A glutamate partway along an acidic helix sat at the centre of this site, within reach of two heavy-chain loops. The target was a bacterial HicB-like antitoxin domain-containing protein, and the binder was an antibody Fv. Structures and binding outcomes here were all computed, and none was checked by experiment.

Target: MKTTIYNAIITEENGGYVALNPEYDVASQGDTVEIALANLQEALELYLEEVKDSKKVRLHHTFLTTFSL

Starting Fv: VH: QVQLVQSGAEVKKPGSSVKVSCKASGGTFSSPGKGWVRQAPGQGLEWVGSVYPYIGETNYARKFQGRVTITADKSSNIAYMELTSLRFEDTAVYYCARRGLYRSGDRYSLSPHGMAVWGQGTTVTVSS VL: QSALTQPPSASGSPGQSVTISCTGTYNDVGNLDRVSWYQQHAGKVPKLMIFEVSKRPSGVPDRFSGSKSGNTASLTVSGLQAEDEADYYCSSYDSRLRIIVFGGGTKLTVL

Folding the sequences together gives this model.
């Protein structure tokens, strides 16, 4: 069974959490990190099914780093 | 557009059970989560329960706890609501509904609880 | 289980604005932006007009707007038209109980 891996960025906002898939710019919310992520999974699945012009995005090597100014 | 198609009207005796189905039409439908809302004749909307398989949760309104079972099958895209020990006051139209995406600028977001897509409703009549 | 409080009726003349209130508690209205508004014409299925307090689904006119202050959410319908005559329900998520609650509904009449 093949599984496509998608990235999620989780941010605490408004007393809850927002989960963002940066490749498709799809977001969701939840009371916990786990719920926000589960909702992102549903959101992305709906996006890929319903958005006619959605681009196929190859999985990229995504890195998170920091730097100072 | 995806539509939710529910099973047909049912007439039931008190003490029996009813099982209402809800299926997406128009091809593949990947979101298995469903909310169920009922409306008795001349009355308002009342939440019965919801299933969200990705979260792994099913929640029921307290008044239905113990009498209702809500399930969803990702492989068939069918959700079910079963209500047991039927009473006269369970006479209502039963709706299934699911959440929808909305777009703001270039971003798409899932409404966390707003039900954007509704089934046509299933009338359940409990009569002796 | 808790219910949200709405006035049973509201009215306005064509072209005017009407605001419908929806009062709950901290746990269902006040703490998170989870209030939705549904329009239901007689004999029809409900239609989502507003979600997350103030957001409109695609296809809903911008004369429908939502807001919240404290534990009270509001739906404002401006530029009233005859087709706006319907029942309006608020709904929200109670985060403590993890349940959905509905208001009792408001019948909007266009005079």

H: and L: mark the binder's heavy and light chains, and bare residue names belong to the target. Numbering is sequential along each chain.

That central glutamate, E42, formed a salt bridge with H:R99, while H:R98 paired with E50. Further along CDR-H3, H:L101 rested against A43, L46 and Y47. H:R107, H:Y108 and H:L110 ran beside the strand carrying D25 and A27, the latter two making backbone hydrogen bonds to it. CDR-H1 and CDR-H2 met the helix, and the light chain reached Q29.

The first mutant, H:D106N + H:L110H, gave a predicted loss. Position 106 only grazed D25 with either residue. The histidine kept leucine's contacts and added hydrogen bonds to S28, E42 and the N39 backbone, but H:F29 lost its bond to E49 and H:R107 left L20. Burying a polar ring may have cost more than its bonds repaid.

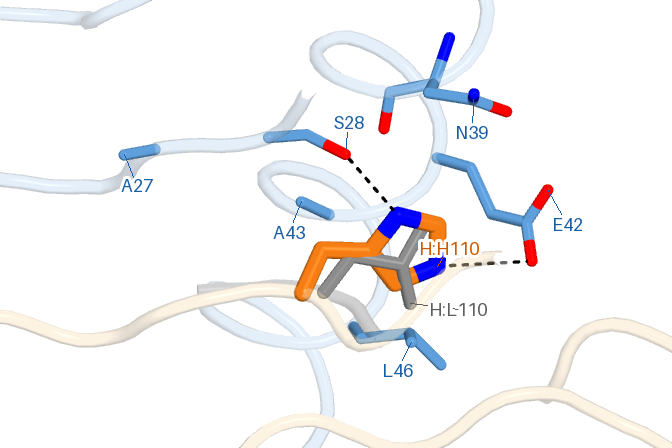
H:L110H near A27, S28, N39, E42, A43 and L46, with the old side chain gray, the new one orange and target residues blue. In every panel, a dashed line is a polar contact in that particular model; the text follows the consensus of the predictions, so the two can differ.

With H:D106L + H:R107S + H:S109N, predicted affinity decreased from the starting design. Positions 106 and 109 stayed marginal. The arginine had stretched across L20 and A27 and formed a salt bridge with D25, whereas serine merely sat against D25. Losing that reach and charge was the likeliest cause.

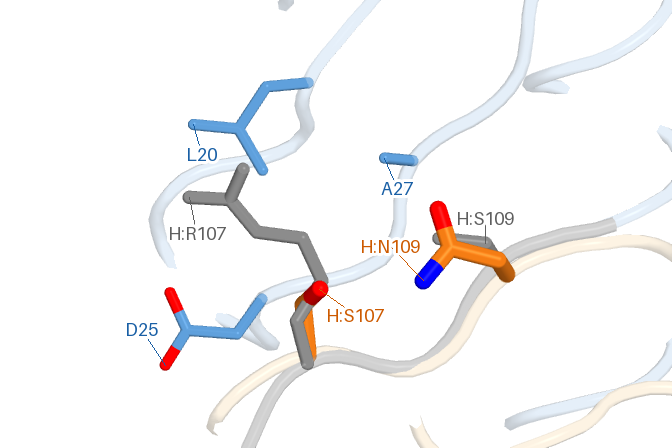
H:R107S and H:S109N beside L20, D25 and A27.

H:Y54N + H:S109Y + H:P112L produced a predicted gain and became the best design so far. In CDR-H3, H:Y109 settled against A27 and H:L112 against Q29, where the smaller originals had hardly reached. In CDR-H2, asparagine gave up tyrosine's broad contact with A38, Q41, E42 and E45, while H:Y52 engaged I35, A38 and N39. Backbone bonds from H:F29 to E49 and H:L110 to A27 disappeared. Fuller coverage of the strand may have outweighed these losses, though no mutation was tested alone.

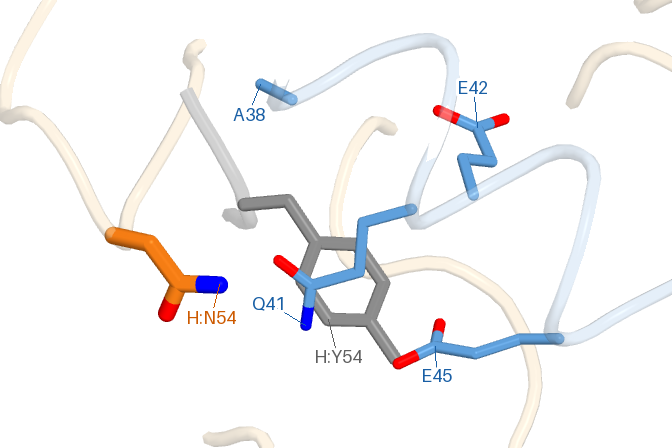
H:Y54N alongside A38, Q41, E42 and E45.

On that new background, H:I55L + H:E57V + H:R107H lowered predicted affinity. H:L55 shifted from E34 and I35 to I35 and A38, H:V57 lost hold of I35, and H:Y52 disengaged. Histidine, shorter than arginine and mostly neutral, touched D25 without the salt bridge or the contacts with L20 and A27, much as serine had.

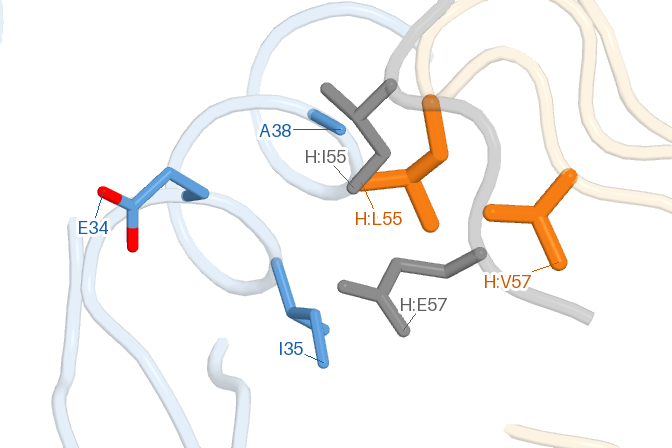
H:I55L and H:E57V near E34, I35 and A38.

H:G33R + H:N54G + H:R99K also came out as a predicted loss. The new arginine in CDR-H1 only brushed E42, and glycine removed a faint contact with Q41. Lysine kept the hydrogen bond to N39 but not the salt bridge to E42, suggesting that arginine's wider guanidinium group was better shaped to serve both.

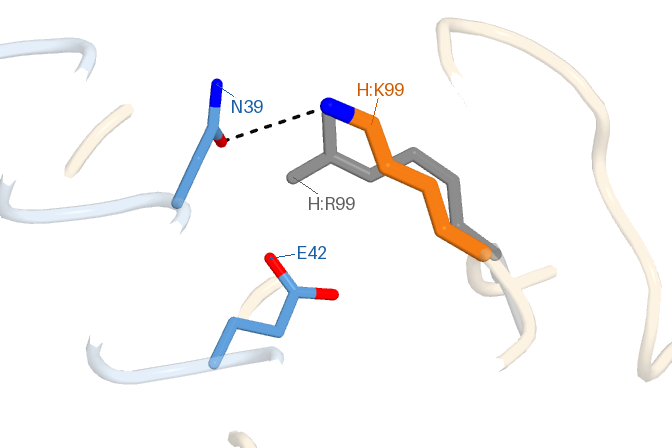
H:R99K with N39 and E42.

For H:R98H + H:L110Y + L:R98S, the predicted loss was large. Two salt bridges went, from H:R98 to E50 and from L:R98 to D31, along with the H:Y52 contacts. H:Y110 recovered the backbone bond to A27 and hydrogen-bonded to E42, but that apparently could not offset removing two positive charges from an acidic interface.

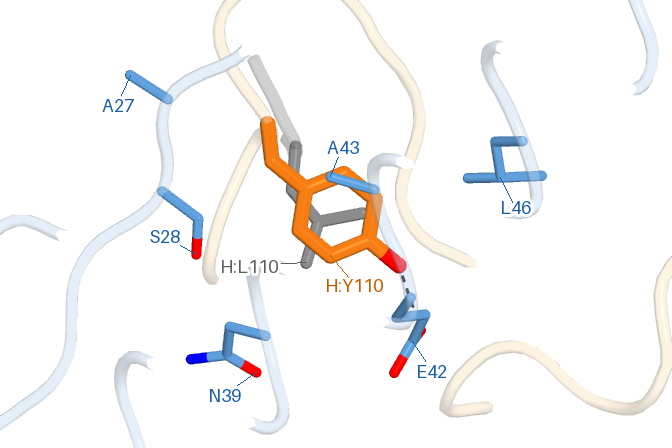
H:L110Y among A27, S28, N39, E42, A43 and L46.

H:R99E + H:L101F sharply decreased predicted affinity. No reliable bound arrangement emerged, so there were no new contacts to inspect. Glutamate would have put a negative charge where arginine had paired with E42, and phenylalanine may have been too bulky for leucine's place against A43, L46 and Y47.

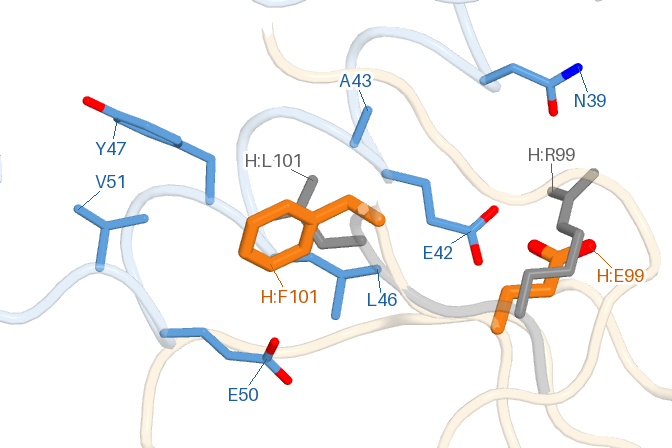
H:L101F and H:R99E with N39, E42, A43, L46, Y47, E50 and V51.

The mutant H:I55L + H:L101A showed a predicted loss. H:L55 again lay against I35 and A38. Alanine scarcely reached L46 and left A43 and Y47 behind, while H:Y108 came away from V51. H:R98 switched from E50 to E49, and H:R103 took over E50. Those rearranged salt bridges seemingly did not replace the hydrophobic contact.

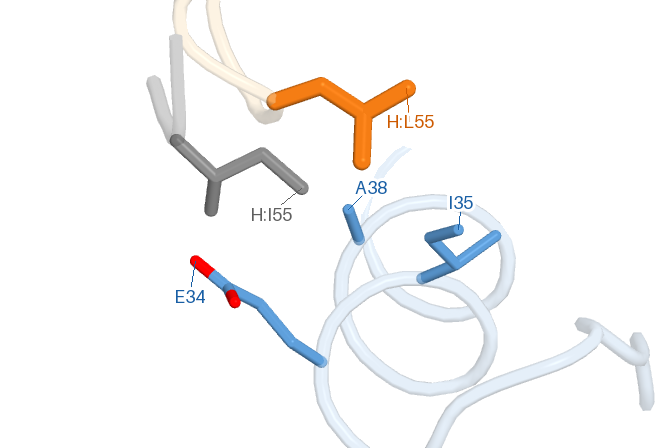
H:I55L next to E34, I35 and A38.

H:S31H + H:L110F + L:Y93R left predicted affinity about unchanged and was not kept. H:H31 met E45 and L46 and hydrogen-bonded to E49, far more than serine had managed. H:F110 added S28, L46 and the A27 backbone bond, and L:R93 turned a hydrogen bond to D31 into a salt bridge. H:Y52 lost its contacts, but it was unclear why so many additions yielded nothing overall.

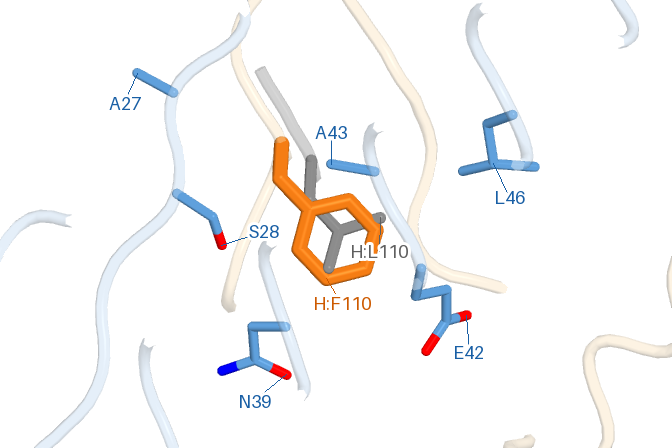
H:L110F surrounded by A27, S28, N39, E42, A43 and L46.

Predicted affinity fell with H:E57I + H:R99G. Isoleucine preserved the contact with I35, but glycine had no side chain to bond with N39 or E42. H:K34 picked up N39 as H:Y52 lost its bond there, and CDR-H1 added bonds to E45 and E49. As with lysine, the missing E42 salt bridge was the probable weakness.

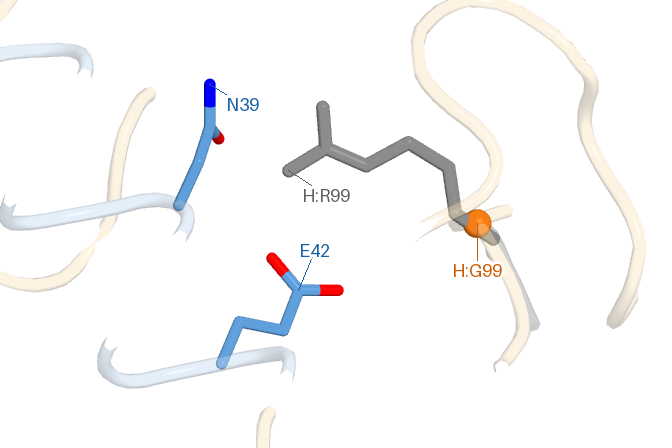
H:R99G facing N39 and E42.

H:R98F + H:L101K brought a large predicted loss, and the complex could not be modelled with confidence. Phenylalanine could not pair with E50, and lysine placed a charge where leucine had covered A43, L46 and Y47. Each position had probably received the kind of chemistry that the other needed.

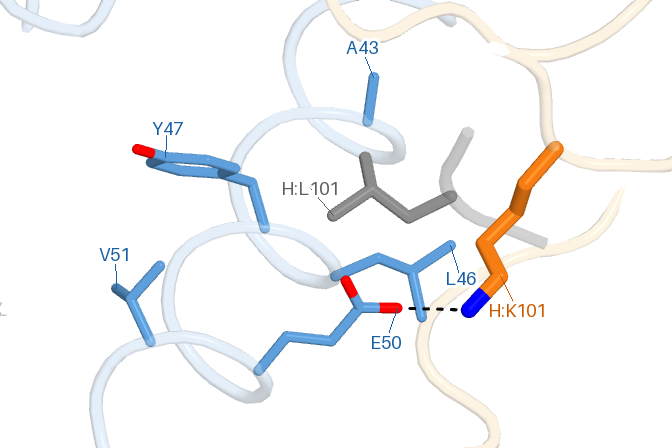
H:L101K with A43, L46, Y47, E50 and V51.

Next, H:L110F + L:R34S + L:R98K decreased predicted affinity. H:F110 made the same contacts as in the earlier, neutral mutant, and H:Y52 let go again. Serine dropped a weak contact with Q29, and lysine failed to keep the D31 salt bridge. The comparison pointed toward the light-chain mutations, although the two phenylalanine mutants differed elsewhere too.

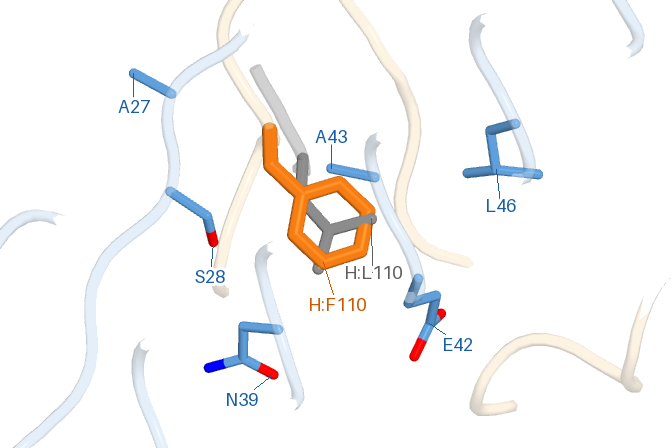
H:L110F against A27, S28, N39, E42, A43 and L46.

With H:R107E + H:L110G + L:Y93F, predicted affinity dropped steeply, and no dependable binding geometry was found. Glutamate would be expected to repel D25, glycine removed the side chain covering N39, E42 and A43, and phenylalanine lacked the hydroxyl that had bonded to D31. Their shares could not be separated.

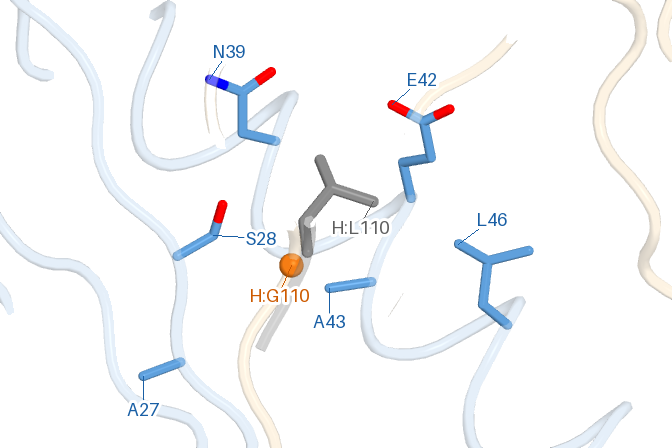
H:L110G with A27, S28, N39, E42, A43 and L46.

H:F29Y + L:G30V gave a predicted gain and took over as the best design so far. Phenylalanine had leaned on E45, whereas tyrosine lay against L48 and E49 and made a backbone hydrogen bond to E49. H:G27 and H:T28 added backbone bonds to the same residue, and H:P32 met E42, although H:Y52 lost its contacts. A better-seated CDR-H1 was the plausible explanation. L:V30 made no lasting contact, but an indirect effect could not be excluded.

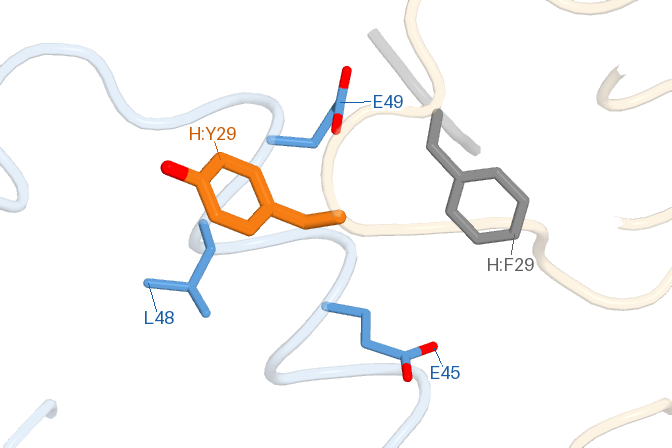
H:F29Y near E45, L48 and E49, with the old binder laid onto the new pose.

Built on that design, H:S31G + H:G33S + H:I55L made no real difference to predicted affinity and was set aside. Glycine gave up a slight touch on E45, H:S33 added a side-chain bond to E42, and H:L55 spread from A38 to E34 and I35. H:N54 also bonded to Q41. These extra contacts appeared to count for little.

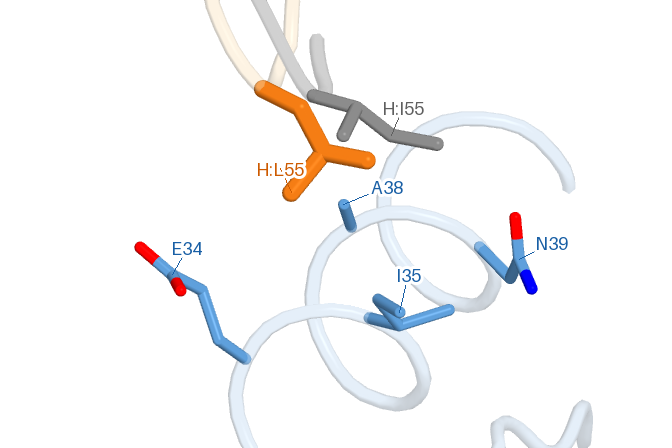
H:I55L beside E34, I35, A38 and N39.

H:Y29N + H:N54Y + H:L112T resulted in a predicted loss. Restoring H:Y54 brought back its broad contact with the helix. However, H:N29 left L48 and E49, H:T28 lost its E49 bond, and H:T112 only skimmed Q29 where leucine had covered Q29 and N39. This was consistent with bulk at 29 and 112 being worth more than a ring at 54.

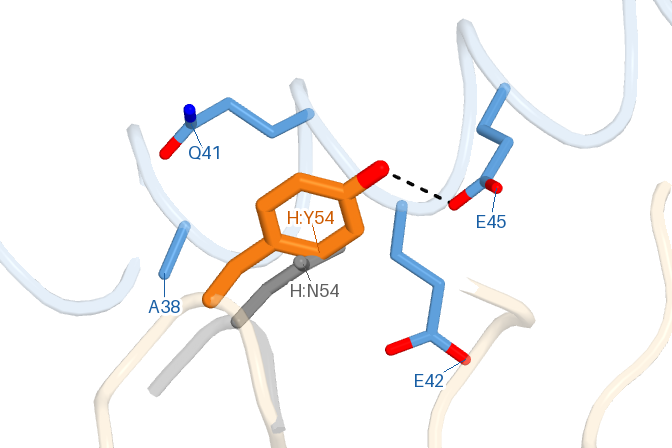
H:N54Y alongside A38, Q41, E42 and E45.

For H:S30Y + H:N54I + H:G100Y, predicted affinity decreased greatly. H:Y30 held E45 less closely than serine had, H:I54 kept Q41 but could not hydrogen-bond to E45, and H:Y100 found no stable partner. H:G27 and H:T28 lost their E49 bonds, and H:P32 left E42. The two new rings may have crowded the loops out of position.

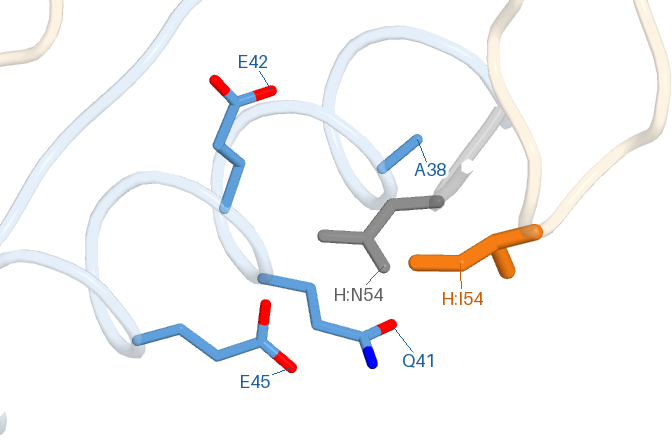
H:N54I near A38, Q41, E42 and E45.

The best design overall carried H:F29Y + H:Y54N + H:S109Y + H:P112L + L:G30V. It was a predicted gain over the start, with a moderately confident modelled interface.

Final Fv: VH: QVQLVQSGAEVKKPGSSVKVSCKASGGTYSSPGKGWVRQAPGQGLEWVGSVYPNIGETNYARKFQGRVTITADKSSNIAYMELTSLRFEDTAVYYCARRGLYRSGDRYYLSLHGMAVWGQGTTVTVSS VL: QSALTQPPSASGSPGQSVTISCTGTYNDVVNLDRVSWYQQHAGKVPKLMIFEVSKRPSGVPDRFSGSKSGNTASLTVSGLQAEDEADYYCSSYDSRLRIIVFGGGTKLTVL

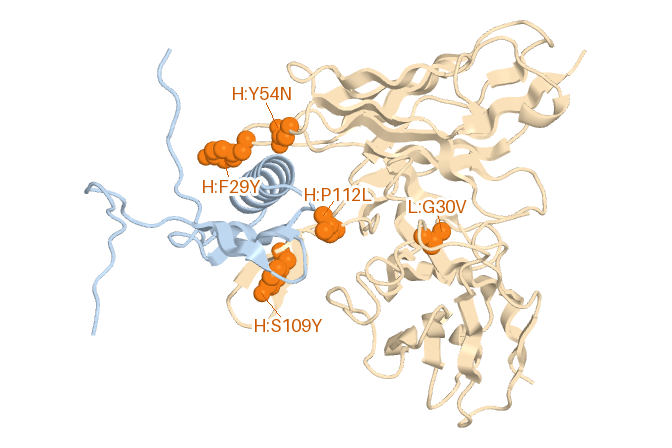
The final complex, with the target pale blue, the binder pale orange and side chains that differ from the start as orange spheres.

Although mutations always came in combination, the predictions favored a consistent pattern, centred on CDR-H3. Arginines suited the target's acidic groups: H:R98 for E50, H:R99 for E42 and N39, and H:R107 for D25. Leucine at H:101 suited the hydrophobic patch of A43, L46 and Y47. H:Y108 paired with the strand backbone while covering Y47 and V51, and H:110 did best with a hydrophobic side chain, leucine or possibly phenylalanine.

Around that core, the predictions favored substantial side chains at H:109 and H:112 to cover A27, Q29 and N39. They also favored tyrosine at H:29, with the CDR-H1 backbone bonded to E49, and accepted a small polar residue at H:54. They disfavored replacing those arginines, even with lysine at H:99, and especially with acids. Shrinking or charging H:101 and adding bulk at H:30 and H:100 also accompanied predicted losses, and extra contacts elsewhere did not rescue a mutant that had given up a core interaction.